# An antibody Fv against photosystem reaction center subunit H

The starting design is an antibody Fv modelled against strands and loops of photosystem reaction center subunit H from Natrinema.

Target sequence: MTTVLASTLSDTPVMGSDGTELGTVHNLTMNVETGELRRVLVTPASDDIRGFDRNDDGKIVVPASRMSDLDDYLIVDLTKRESDA

Starting design: VH: DVQLQESGPSLVKPSQTLSLTCSVTGDFNIYSGWSWIRKFPGNRLEYMGFVSYSGITYYNPSLKSRISITRDTSKNQYYLDLNSVTTEDTATYYCANLADGYWGQGTLVTVSA VL: DIVLTQSPATLSVTPGNSVSLSCRASQSVNEGLHWYQQKSHESPRLLIKYASTLQSGIPSRFSGSGSGTDFTLSINSVETEDFGMYFCQQLYTPQITFGGGTKLEIK

Here is the predicted structure of the unmutated complex.
């Protein structure tokens, strides 16, 4: 009852606590030995989103520990992000 | 530069709906959230909620049954409706883009019989 | 909700001296804390974002430090235009909250 299929997270909106939209969930990674979720890969809303790590495919990479809420959208902890200043 | 301007009535009667508009001009990040904040007499600030670019809303639980925040992205306007107001809703209301730190000038709304 | 407690409520200072303003959170907000200045009849002005990052256009005499629950705004060599209200804001959760403010006034 409290579990969801990983496929239902795809395209879930991802945003900061101030309503800034980062994009939508692309995929997840996990530790195959423990089953622990490790990363959430986010398709960015635009190329102009800065201050986040990106993988080789251009997806925003967010540690799963920095995600909260699984209602209609996911909140990313923006309190520590790379500055591109 | 980005400029935000609140507009609406300065006087509202108890039990009515307070409706405000935030008009935004300038070169802003369209993916930012747009927030409403109010400042009570005595300088206490209360976060009311936001609307995101795609229309997702968050409302402060203290206001959830009475508040609606909407937008019209074609006009770059953001709207606050607060239902069933009382004199305790008297405050200066601000719209803001918190991501970039842009605030409107604020509009004082007095709720009085 | 996360309560932000600012101290002191009022701080009197002679221009040229340095001051520190405190903001304490009821639970950890990591670095998710902003500092604002608001003068009479003006809108809030963002000074420091994410605890320590100086906002573009803000004089370097302003600085912020802290993480978790204890945060400090420092003003080195206060100038006459610095007098006014200062408040902190956490954005660690969507239920954003603000501190009660510190009034900086001329001694």

Numbering is sequential along each chain; binder residues are marked VH or VL, and unmarked residues are the target's. VH F50 covers M15, D18 and G19, while VH I56 rests against P13, M15 and Y73. VH Y31, VH S52 and VH S54 hydrogen-bond to E21, and VL reaches S17, I75, D77 and T79. All structures and outcomes here are computed, with no experiment behind them.

## Step 1

For VH G33→A/VH I56→R/VL T93→G, predicted affinity falls. The arginine forms a salt bridge with E21 but leaves M15, the alanine meets G19, and VH Y31 loses its hydrogen bonds to E21 and A45. The new ion pair apparently cannot compensate, though no single mutation can be blamed.

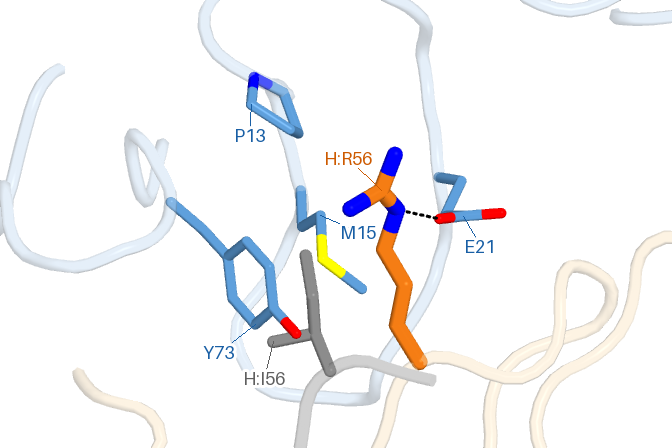
VH I56→R beside P13, M15, E21 and Y73, with the old side chain gray, the new one orange and the target's residues blue. Here and below, any dashes link polar atoms that lie close in one sampled model; the text counts only contacts that most of the models share.

## Step 2

VH I56→T/VL Y92→T/VL P94→S is predicted to bind worse. VH T56 trades contact with P13 for a hydrogen bond to Y73. VL S94 bonds to the S17 backbone but leaves I75, and VL T92 meets T79 instead of D77. The added hydrogen bonds may be worth less than the nonpolar contact surrendered.

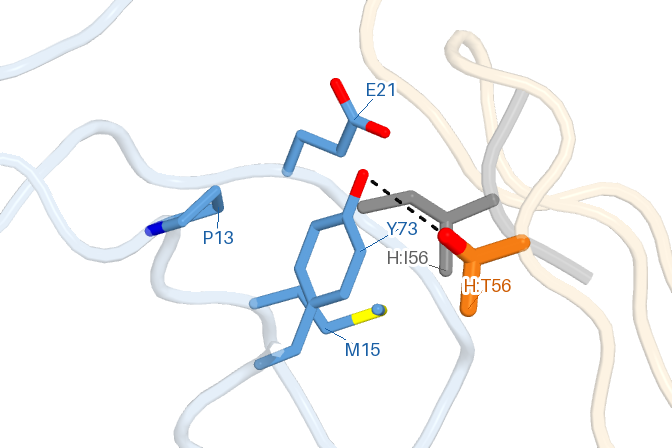
VH I56→T with P13, M15, E21 and Y73.

## Step 3

VH G33→A/VL T93→R is a loss for modelled binding. The arginine gains a salt bridge with D69 and a hydrogen bond to the S68 backbone. The alanine again meets G19, and hydrogen bonds from VH S52 to E21, VH A99 to D18 and VH Y31 to A45 disappear. Even a methyl group may crowd this target loop.

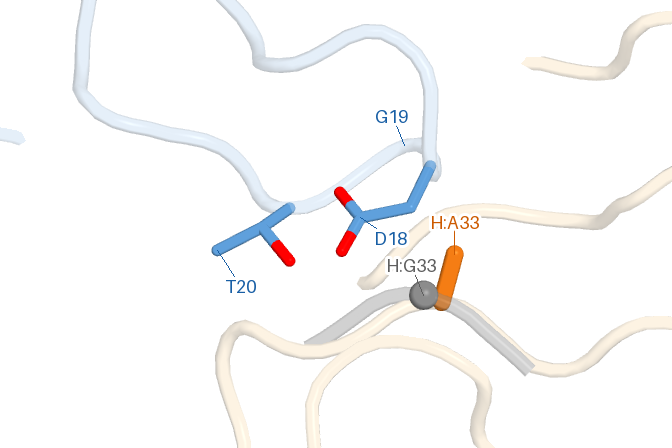
VH G33→A beside D18, G19 and T20.

## Step 4

The expected effect of VH F50→K/VL E31→T/VL Y92→F is much weaker binding. The variant cannot be placed reliably, so its contacts are unknown. Replacing the ring over M15, D18 and G19 with a charge is a plausible cause, but is not tested alone.

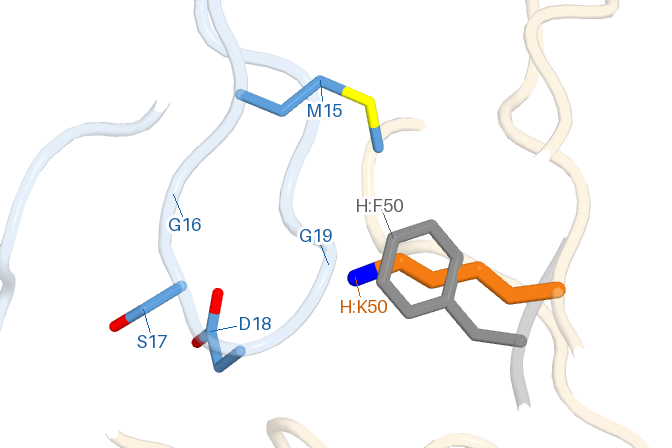
VH F50→K with the target stretch from M15 to G19.

## Step 5

VH I56→Y/VL G32→Q improves predicted engagement and becomes the running best. The tyrosine keeps the contacts with P13, M15 and Y73, and the neighbouring VH T57 backbone now bonds to Y73. Where glycine only grazes T79, the glutamine hydrogen-bonds to it and lies against D77. Either larger side chain may improve the fit.

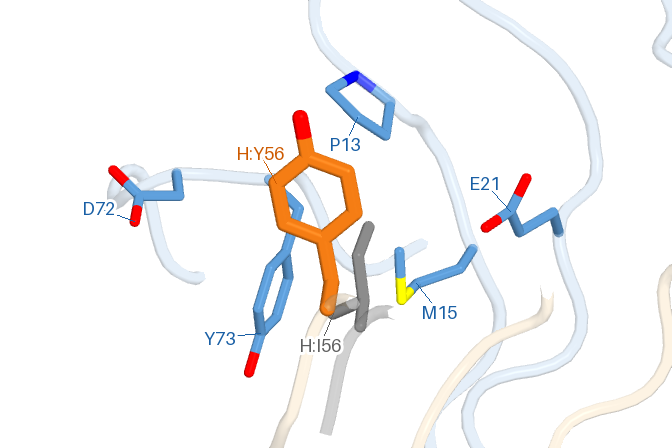
VH I56→Y among P13, M15, E21, D72 and Y73.

## Step 6

With VH S52→R, predicted affinity drops sharply, and no dependable complex emerges. The serine sits against M15 and hydrogen-bonds to E21. Arginine complements glutamate in charge, but probably cannot fit where a short hydroxyl side chain already reaches.

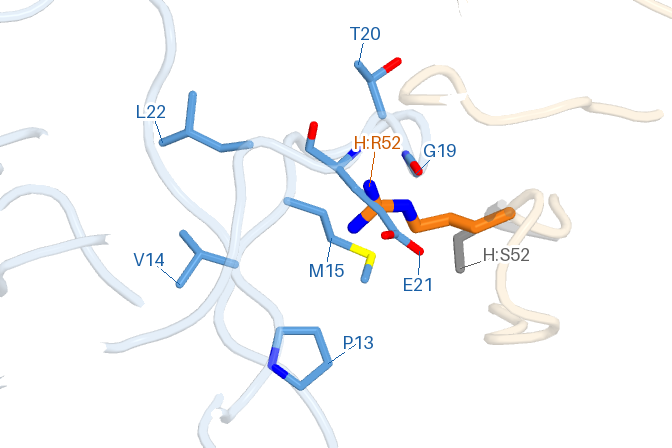
VH S52→R laid onto the earlier design's pose, near M15, G19, T20 and E21.

## Step 7

For VH G33→S, the computed verdict is far worse. In the running best, the glycine backbone hydrogen-bonds to T20; with serine, the binding geometry becomes uncertain. This isolated mutation suggests that the close approach leaves little room for a side chain, consistent with both alanine variants.

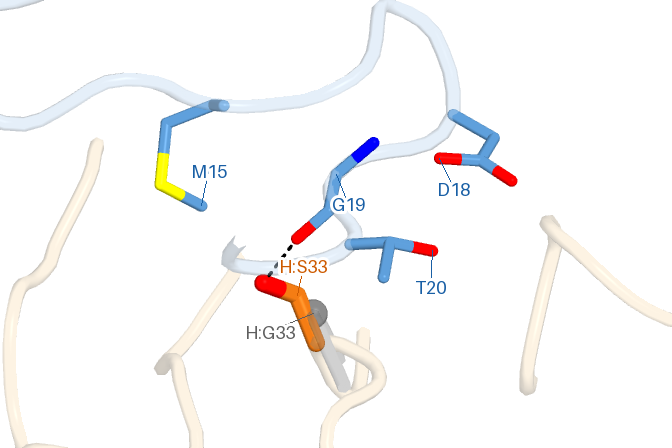
VH G33→S beside M15, D18, G19 and T20.

## Step 8

VH I30→T is predicted to be roughly binding-neutral and is not kept. Neither residue makes lasting contact with the target. The hydrogen bond from VL Q32 to T79 disappears at no evident cost.

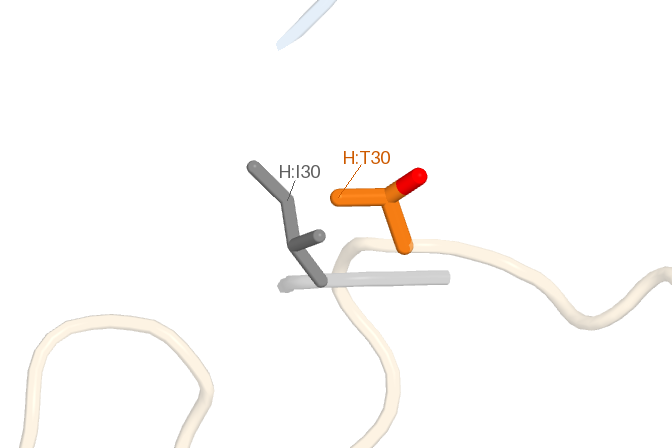
VH I30→T, with no target residue near enough to draw.

## Step 9

VL Q32→D is expected to make binding neither clearly stronger nor weaker, so glutamine stays. Aspartate retains the T79 hydrogen bond and forms a salt bridge with R66, but brings its negative charge close to D77. Attraction and repulsion may cancel.

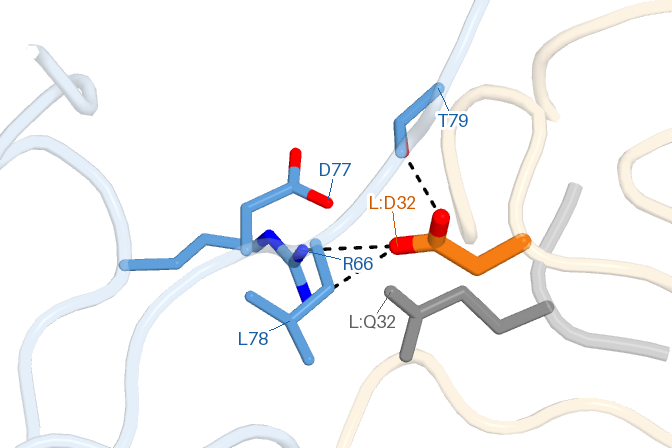
VL Q32→D with R66, D77, L78 and T79.

## Step 10

VH Y56→L/VL Y92→L/VL T93→S leaves modelled engagement about unchanged and is not carried forward. VH L56 covers P13, M15 and Y73 as tyrosine does, while the VL L92 backbone gains a bond to S17. The patch seems to accept a nonaromatic hydrophobe, although the VL mutations could mask a cost.

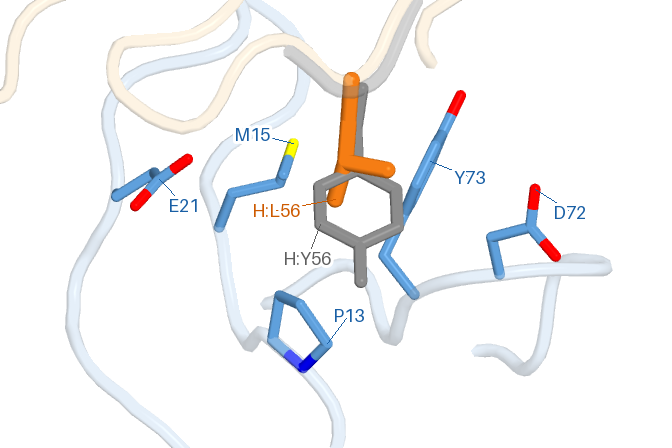
VH Y56→L among P13, M15, E21, D72 and Y73.

## Step 11

Variant VH S32→F/VH Y56→D loses predicted affinity. The phenylalanine, like the serine, only brushes G19 and T20. The aspartate gives up P13 and approaches the like-charged E21, so repulsion and reduced nonpolar cover are the likelier explanation.

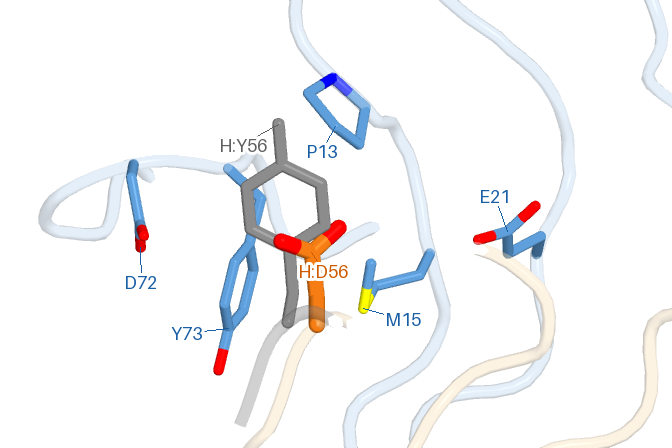
VH Y56→D among P13, M15, E21, D72 and Y73.

## Step 12

For VH G33→K/VH W34→K/VH S35→R, the prediction is far worse, with no trustworthy placement. Despite the acidic D18 nearby, long cations probably obstruct the approach that lets VH G33 bond to T20. Removing tryptophan may also disturb the antibody's own core.

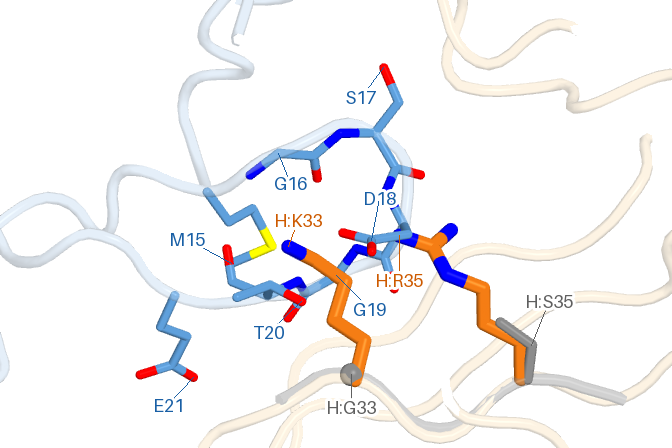
VH G33→K and VH S35→R laid onto the earlier design's pose, beside the target stretch from M15 to E21.

## Step 13

VL L91→R is a gain for predicted binding and joins the running best. The backbone hydrogen bond to S17 persists, while VL Q32 loses its bond to T79. These contacts do not explain the gain. Attraction toward nearby D18 is conceivable, but no salt bridge appears.

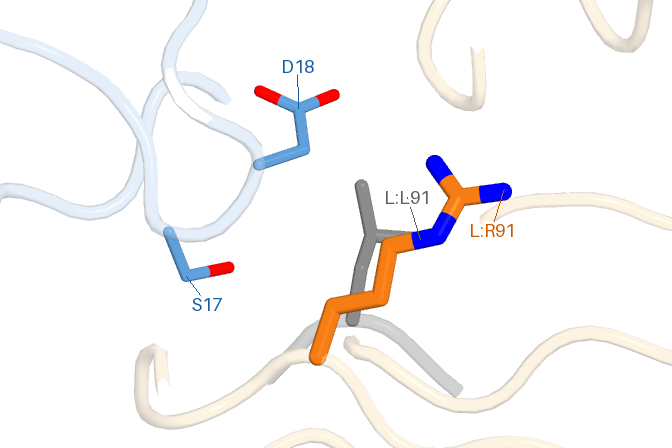
VL L91→R beside S17 and D18.

## Step 14

The expected effect of VH S54→H/VL Y50→A/VL T93→R is stronger binding, and all three mutations are kept. Histidine preserves the hydrogen bonds to E21 and also lies against it, as VH Y56 now does. Alanine still touches T79, and arginine reaches D69. Closer contact with these acidic residues may help, but the credit cannot be divided; the same arginine accompanies a loss in step 3.

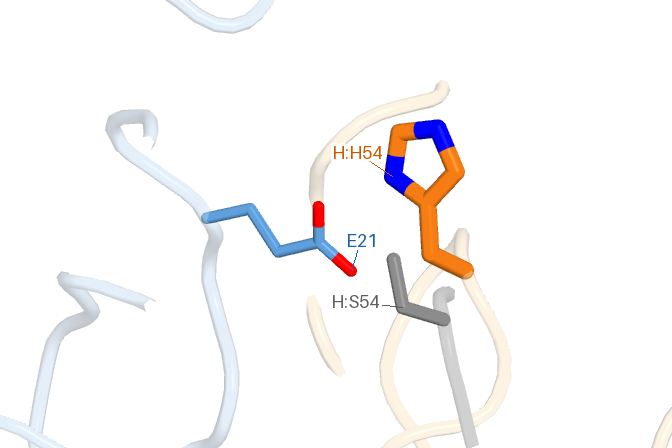
VH S54→H beside E21.

## Step 15

VH Y31→I/VL R93→A brings a large loss in computed engagement. Isoleucine keeps the backbone bond to E21 but contacts T20 and I49 in place of A45 and S46. Alanine gives up D69, and VH G33 loses its bond to T20. Either mutation, or both, could be responsible.

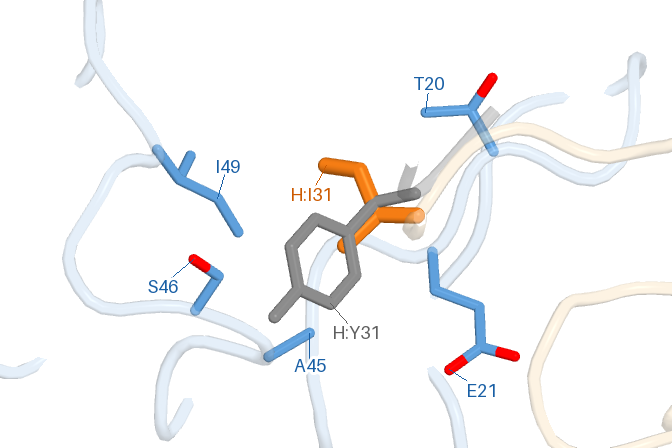
VH Y31→I with T20, E21, A45, S46 and I49.

## What the target wants

The best design is that of step 14, predicted to bind far better than the start. It carries VH S54→H/VH I56→Y/VL G32→Q/VL Y50→A/VL L91→R/VL T93→R.

Final design: VH: DVQLQESGPSLVKPSQTLSLTCSVTGDFNIYSGWSWIRKFPGNRLEYMGFVSYHGYTYYNPSLKSRISITRDTSKNQYYLDLNSVTTEDTATYYCANLADGYWGQGTLVTVSA VL: DIVLTQSPATLSVTPGNSVSLSCRASQSVNEQLHWYQQKSHESPRLLIKAASTLQSGIPSRFSGSGSGTDFTLSINSVETEDFGMYFCQQRYRPQITFGGGTKLEIK

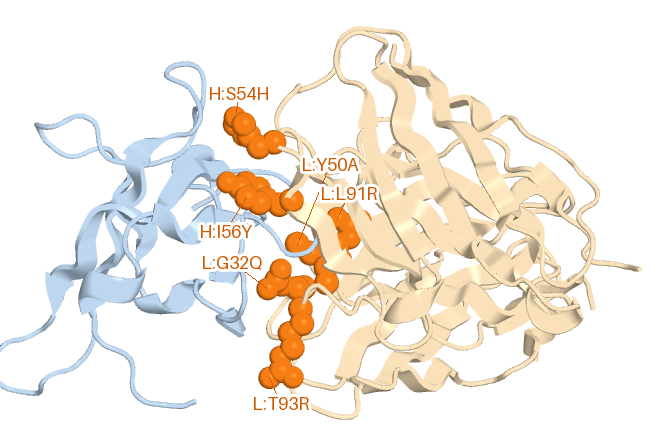
The final complex, with the target pale blue, the binder pale orange and side chains that differ from the start as orange spheres.

The predictions favor a close fit around the S17 to E21 loop, held largely by the binder's backbone: VL R91 bonds to S17, VH A99 to D18, VH G33 to T20 and VH Y31 to E21. Among side chains, they favor small, polar VH S52 and hydrogen-bonding VH H54 at E21, the rings of VH F50 and VH Y31, and a sizeable, mostly nonpolar residue at VH 56 over P13, M15 and Y73.

On VL, they favor arginine at position 91. Arginine at VL 93 near D69 and glutamine at VL 32 near D77 are supported only in combination with other mutations.

They argue against any of the tested side chains at VH 33 and against arginine at VH 52. Less directly, they discourage charge at VH 50 or VH 56, and exchanging nonpolar cover for small polar groups. Although the site is acidic, positive charge appears useful only where there is room for it.